Engineer: The target is integration host factor from Eggerthellaceae.

Target sequence: MSARKARAALKVRIKIGEVFVADAMAHPDAQDMRVKQFIMAFPGFGCARAEAVMRAAKIAETRRVRSLGTRQRSRLVEILAQG

Starting minibinder: SKNTNSIETKNLKLSFNSKTKEVTIKFKDKTITMSKSEFKKIVREARKKGDILGKALYNAYQLIGVLEVSGGLPLSELAKKQLEELEELLEKVQ

Analyst: All structures and binding changes here come from a model's prediction of each variant's interface, not from measurement.

Engineer: What happens with R44M, E68D and A79K in the binder?

Analyst: The calculation strongly disfavors them. In the parent, Arg44 in helix 1 hydrogen-bonds to the backbone of target Glu18, while Glu68 and Ala79 only graze the target. The candidate has no reliable binding pose, so I cannot single out a cause.

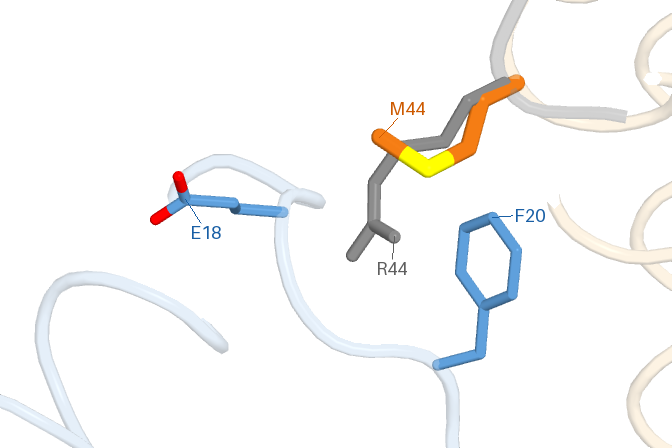
R44M overlaid on the parent's pose near target Glu18 and Phe20, with the old side chain gray, the new one orange and target residues blue. Only one of the repeated predictions is pictured each time, with dashes for its possible hydrogen bonds; only those that persist from model to model count as bonds in the text.

Engineer: And R44I alone?

Analyst: It is predicted to strengthen binding. Arginine makes that backbone hydrogen bond but sits near the target's positively charged Arg13. Isoleucine gives up the bond and just brushes target Phe20, while binder Val69 gains contact with target Ala22. Relief of charge repulsion may explain the gain. This becomes the parent.

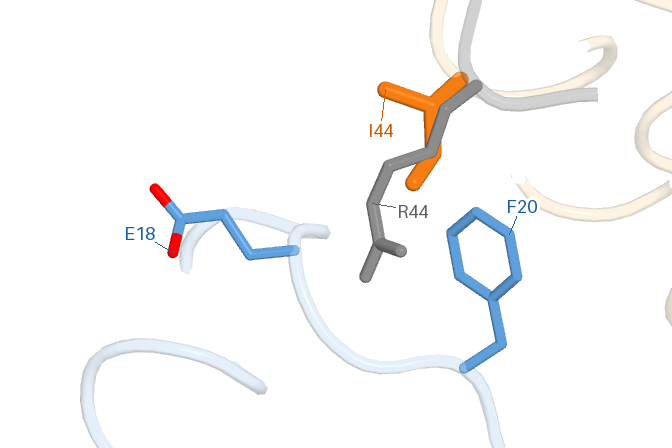
R44I beside target Glu18 and Phe20.

Engineer: How do K36R, K40T and R47M fare, all in helix 1?

Analyst: They underperform badly in silico. Both original lysines form salt bridges with target Asp23. Arg36 preserves its bridge, Thr40 loses steady contact, and Met47 rests against target Phe20 more fully than arginine does. The lost bridge is one possible cost, but nothing isolates it.

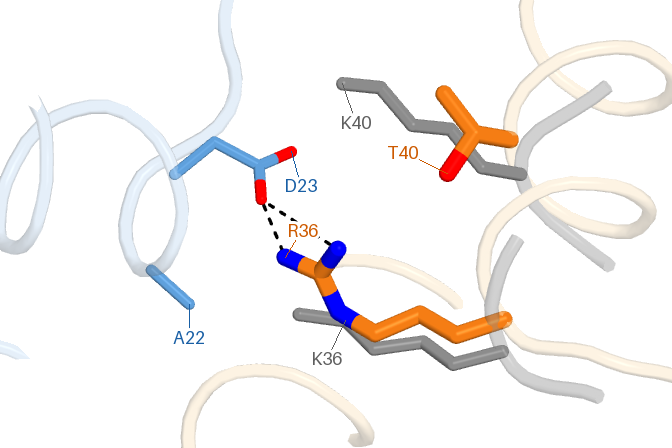
K36R and K40T near target Ala22 and Asp23.

Engineer: What about K40E with L78V and Q82I?

Analyst: That set is computed to be favorable and becomes the parent. Glu40 trades the salt bridge for packing against target Phe20, despite now sharing nearby Asp23's charge, so that bridge is dispensable here. In helix 3, Val78 contacts target Glu78 and Gln82, where leucine touched Ile79 and Gln82. Ile82 replaces a hydrogen bond to the backbone of target Ala81 with packing on Ala81 and Gln82. Binder Ala79 also settles against target Glu78. Closer packing may be the benefit, though the credit cannot be divided.

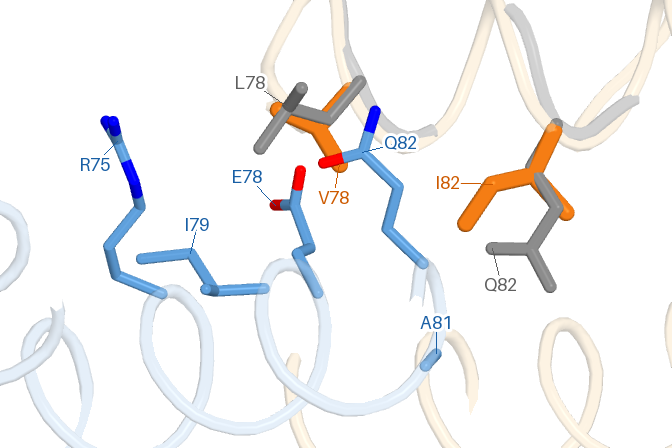
L78V and Q82I among target Glu78, Ile79, Ala81 and Gln82.

Engineer: What does A79R do in helix 3?

Analyst: It is expected to give a much weaker binder. Ala79 lies against target Glu78 and hydrogen-bonds to it through the backbone. With arginine, the model finds no dependable pose. The charges are complementary, so I suspect there is too little room for a long side chain.

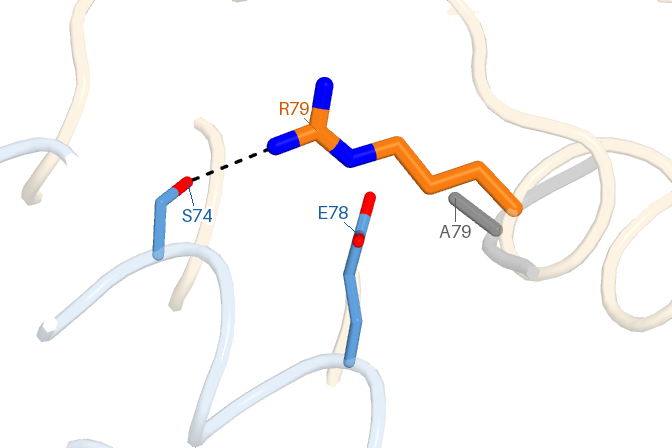
A79R near target Ser74 and Glu78.

Engineer: And V66I, in helix 2?

Analyst: The calculation disfavors it. Isoleucine touches target Val77 and Glu78 just as valine does, but binder Ala79 loses its contacts with that glutamate, and binder Glu40 leaves target Phe20. The extra carbon may nudge the partners out of register.

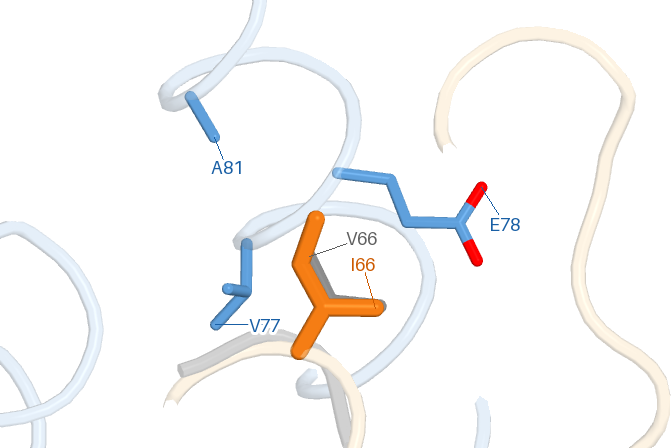
V66I facing target Val77, Glu78 and Ala81.

Engineer: Suppose V66I comes with S70T and A79T?

Analyst: Binding is predicted to weaken sharply. Ile66 keeps target Glu78 but loses Val77. Thr70, like the serine, only skims target Ser74, and Thr79 hydrogen-bonds to target Glu78 without alanine's packing. Binder Ser76 loses its backbone bond to that glutamate too. The fit seems disturbed in several places.

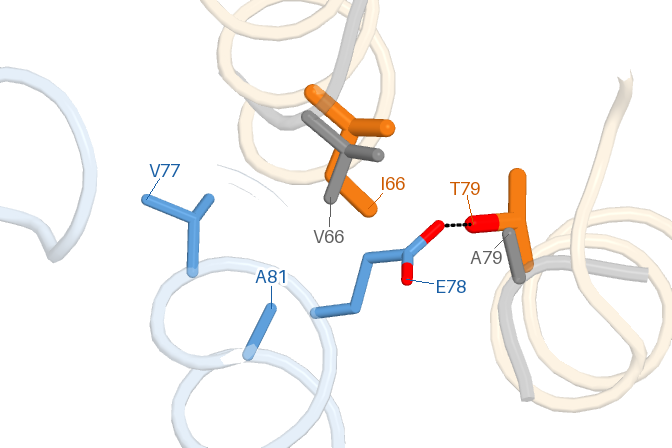
V66I and A79T near target Val77, Glu78 and Ala81.

Engineer: How about E40Y, L73G and A79L?

Analyst: They are computed to be highly unfavorable. No trustworthy pose remains to compare with the parent, where Glu40 meets target Phe20, the loop residue Leu73 covers target Thr70 and Arg71, and Ala79 meets target Glu78. Bulk at binder position 79 is one suspect, given the arginine result.

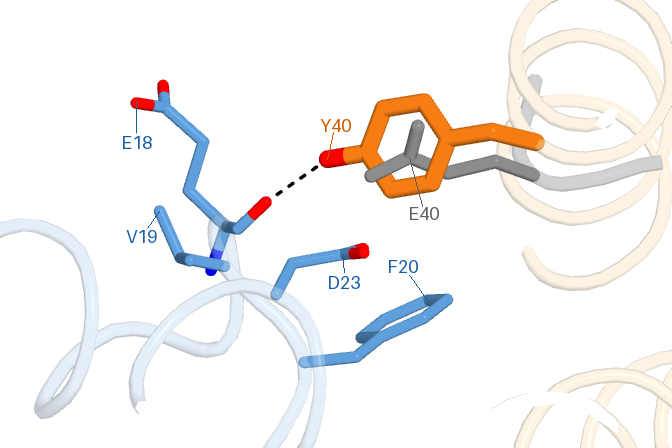
E40Y near target Glu18, Phe20 and Asp23.

Engineer: What comes of N5Y, E45K and A79T?

Analyst: This candidate outperforms the parent in silico and replaces it. Binder positions 5, in the first strand, and 45, in helix 1, make no lasting target contact before or after. Thr79 exchanges alanine's packing and backbone bond for a hydrogen bond to target Glu78, and binder Ser70 gains one to target Ser74. A small hydroxyl side chain plausibly suits the carboxylate, but the other two substitutions may contribute indirectly.

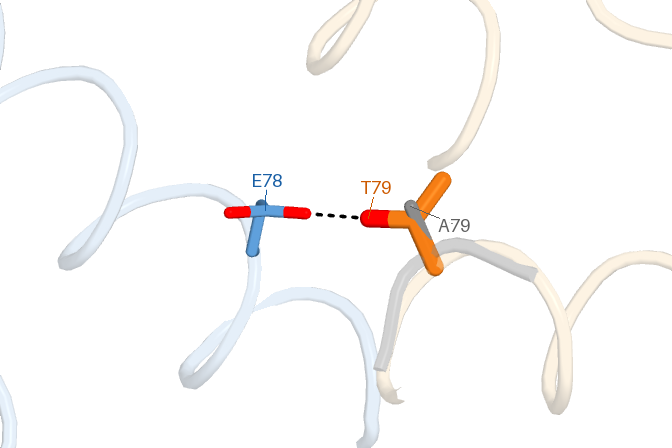
A79T beside target Glu78.

Engineer: And I7L, V69I and S70T?

Analyst: The calculation disfavors them heavily. Binder position 7 stays off the interface. In helix 2, Val69 touches target Ala22, Arg73 and Val77, whereas isoleucine shifts to target Thr70, Arg73 and Ser74. The binder's new Thr70 loses the hydrogen bond to Ser74, and binder Val66 slips off target Glu78, suggesting a displaced helix.

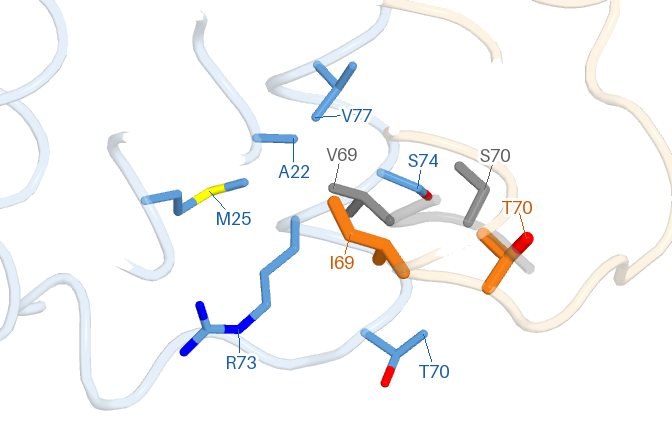
V69I and S70T near target Ala22, Thr70, Arg73, Ser74 and Val77.

Engineer: What does S70T do by itself?

Analyst: It is predicted to weaken binding greatly. Serine's hydrogen bond to target Ser74 gives way to simple packing. Threonine still has a hydroxyl, so its added methyl probably prevents a good fit here. That could also account for much of the loss in both earlier candidates carrying it.

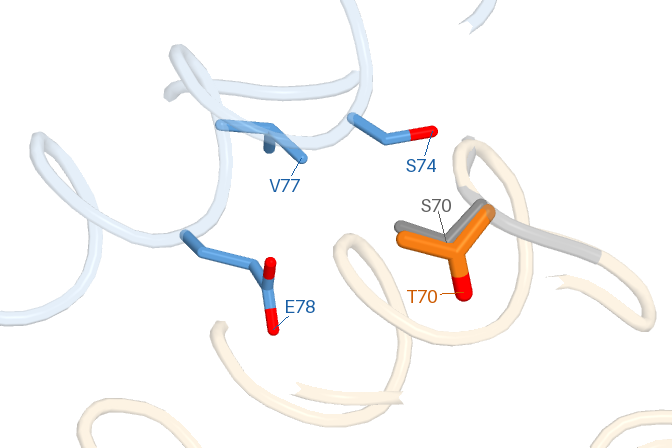
S70T near target Ser74, Val77 and Glu78.

Engineer: What about V66I, V69I and L73G together?

Analyst: They leave predicted binding about level, and the parent stays. Ile66 retains only target Val77, Ile69 again moves toward target Thr70 and Ser74, and Gly73 gives up leucine's contacts. Meanwhile binder Tyr58 gains packing and a backbone hydrogen bond at target Ala81. That may compensate, which would make the cost of V66I depend on its surroundings.

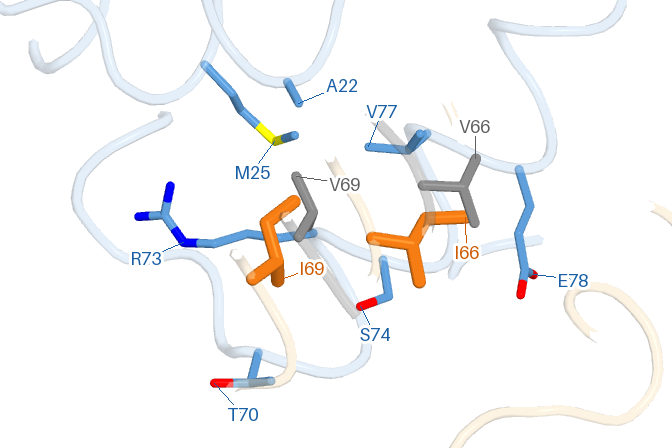
V69I and V66I near target Thr70, Arg73, Ser74, Val77 and Glu78.

Engineer: How do V43W, Y61K and S76N do?

Analyst: They underperform by a wide margin in silico. In the parent, Val43 and Tyr61 lie against target Phe20, Tyr61 hydrogen-bonds to target Asp23, and Ser76 bonds twice to target Glu78. The candidate has no credible pose. Crowding from tryptophan, loss of the aromatic ring or a disturbed loop could each be responsible.

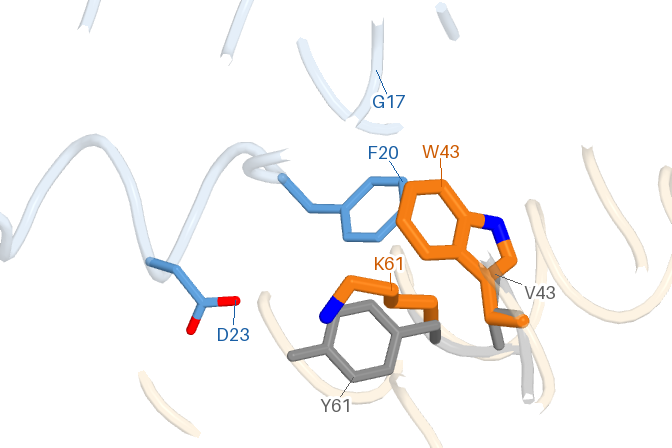
Y61K and V43W overlaid on the parent's pose near target Gly17, Phe20 and Asp23.

Engineer: And K2D, E40Y and L73E?

Analyst: The calculation is essentially indifferent, so they are not kept. Binder position 2 has no steady contact either way. Tyr40 keeps target Phe20, removes the like charge near Asp23 and bonds to the backbone of target Glu18. Glu73 holds target Thr70 but loses Arg71. These effects may cancel, or each may be small.

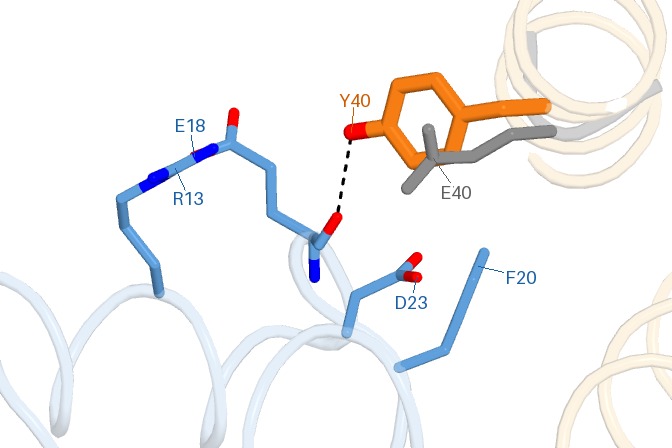
E40Y among target Arg13, Glu18, Phe20 and Asp23.

Engineer: What happens with I44K, Y61F and L75P?

Analyst: The result is expected to be a far weaker binder. Lys44 keeps isoleucine's contact with target Phe20 and adds a salt bridge and a backbone hydrogen bond to target Glu18. However, Phe61 lacks the hydroxyl that bonds to target Asp23. Pro75 loses leucine's light touch on target Glu78, and neighboring binder Ser76 loses its backbone bond there, perhaps because proline reshapes the loop. The new bridge does not rescue the set.

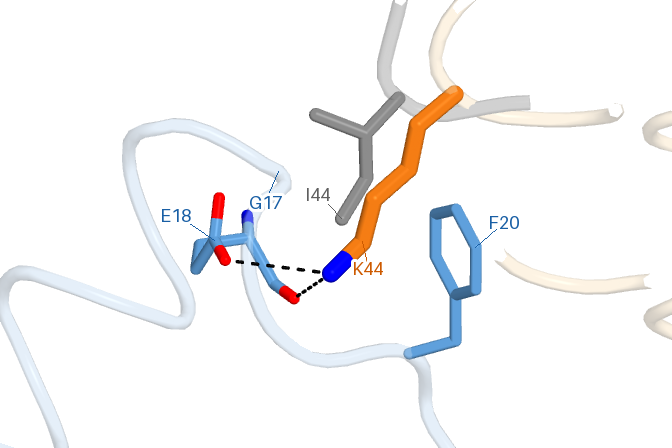
I44K near target Gly17, Glu18 and Phe20.

Engineer: What about K36L, V69E and L73Y?

Analyst: They are computed to be very unfavorable, with no convincing pose. Leucine cannot reproduce Lys36's salt bridge to target Asp23, glutamate puts a charge where Val69 meets nonpolar target Ala22 and Val77, and tyrosine enlarges the loop residue over target Thr70 and Arg71. Any of these might matter.

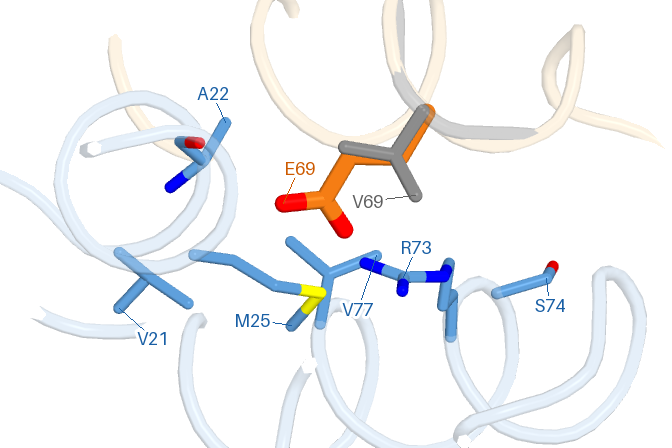
V69E overlaid on the parent's pose near target Ala22, Arg73 and Val77.

Engineer: And V78S in the binder?

Analyst: Predicted binding is roughly unchanged, and valine stays. Serine keeps valine's contact with target Gln82 and adds a hydrogen bond to it. This spot seems to accept a small polar side chain as readily as a nonpolar one.

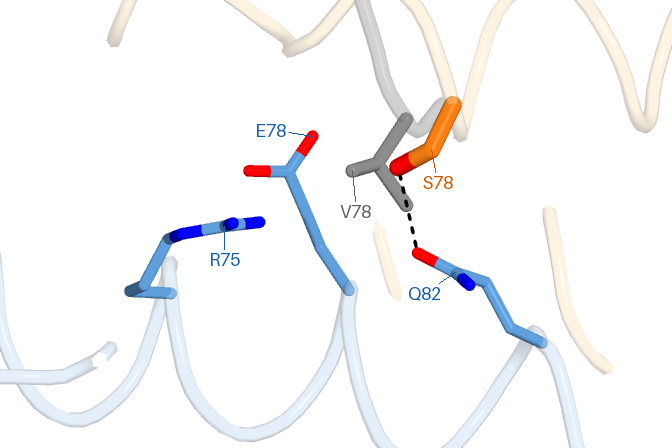
V78S near target Arg75, Glu78 and Gln82.

Engineer: How do E40Q, I44V and V66A fare?

Analyst: The calculation strongly disfavors them. Gln40 and Val44 both keep target Phe20, and Gln40 adds a bond to the backbone of target Glu18. Ala66, though, hardly reaches target Val77 and Glu78, and binder Ser70 loses its bond to target Ser74. Underfilling position 66 is a plausible cause, though it is not isolated.

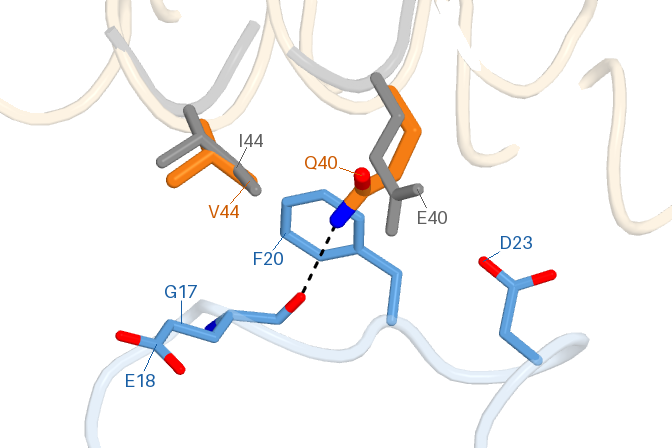
E40Q and I44V near target Glu18, Phe20 and Asp23.

Engineer: Which design is best overall?

Analyst: The one carrying N5Y, K40E, R44I, E45K, L78V, A79T and Q82I. It has a confidently modelled interface and is predicted to bind much more strongly than the starting design.

Its sequence: SKNTYSIETKNLKLSFNSKTKEVTIKFKDKTITMSKSEFEKIVIKARKKGDILGKALYNAYQLIGVLEVSGGLPLSEVTKKILEELEELLEKVQ

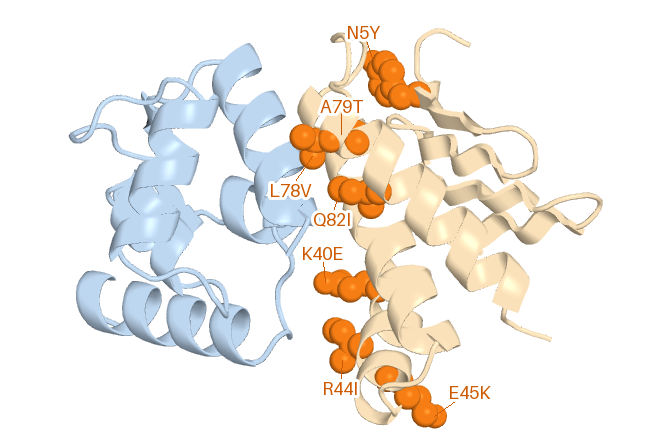
The final complex, with the target pale blue, the binder pale orange and side chains that differ from the start as orange spheres.

Engineer: What does this target want from a binder?

Analyst: The predictions favor covering two patches. At the first, target Phe20 is surrounded by binder Val43, Ile44, Tyr58 and Tyr61, plus Glu40 and Arg47, while Lys36 and the Tyr61 hydroxyl engage target Asp23. Isoleucine is preferred to arginine at binder position 44, and position 40 need not be positive.

The second is the target helix from Thr70 to Gln82, where the predictions favor compact side chains. Binder Val66 and Val69 pack against target Val77, Ser70 bonds to target Ser74, and Ser76 and Thr79 bond to target Glu78. Binder Leu73 and Ile82 cover the ends, with positions 73 and 78 appearing fairly tolerant.

The clearest substitutions to avoid, each disfavored on its own, are S70T, A79R and, less severely, V66I. Along this helix, the predictions seem to reward close fit more than added bulk or opposite charge.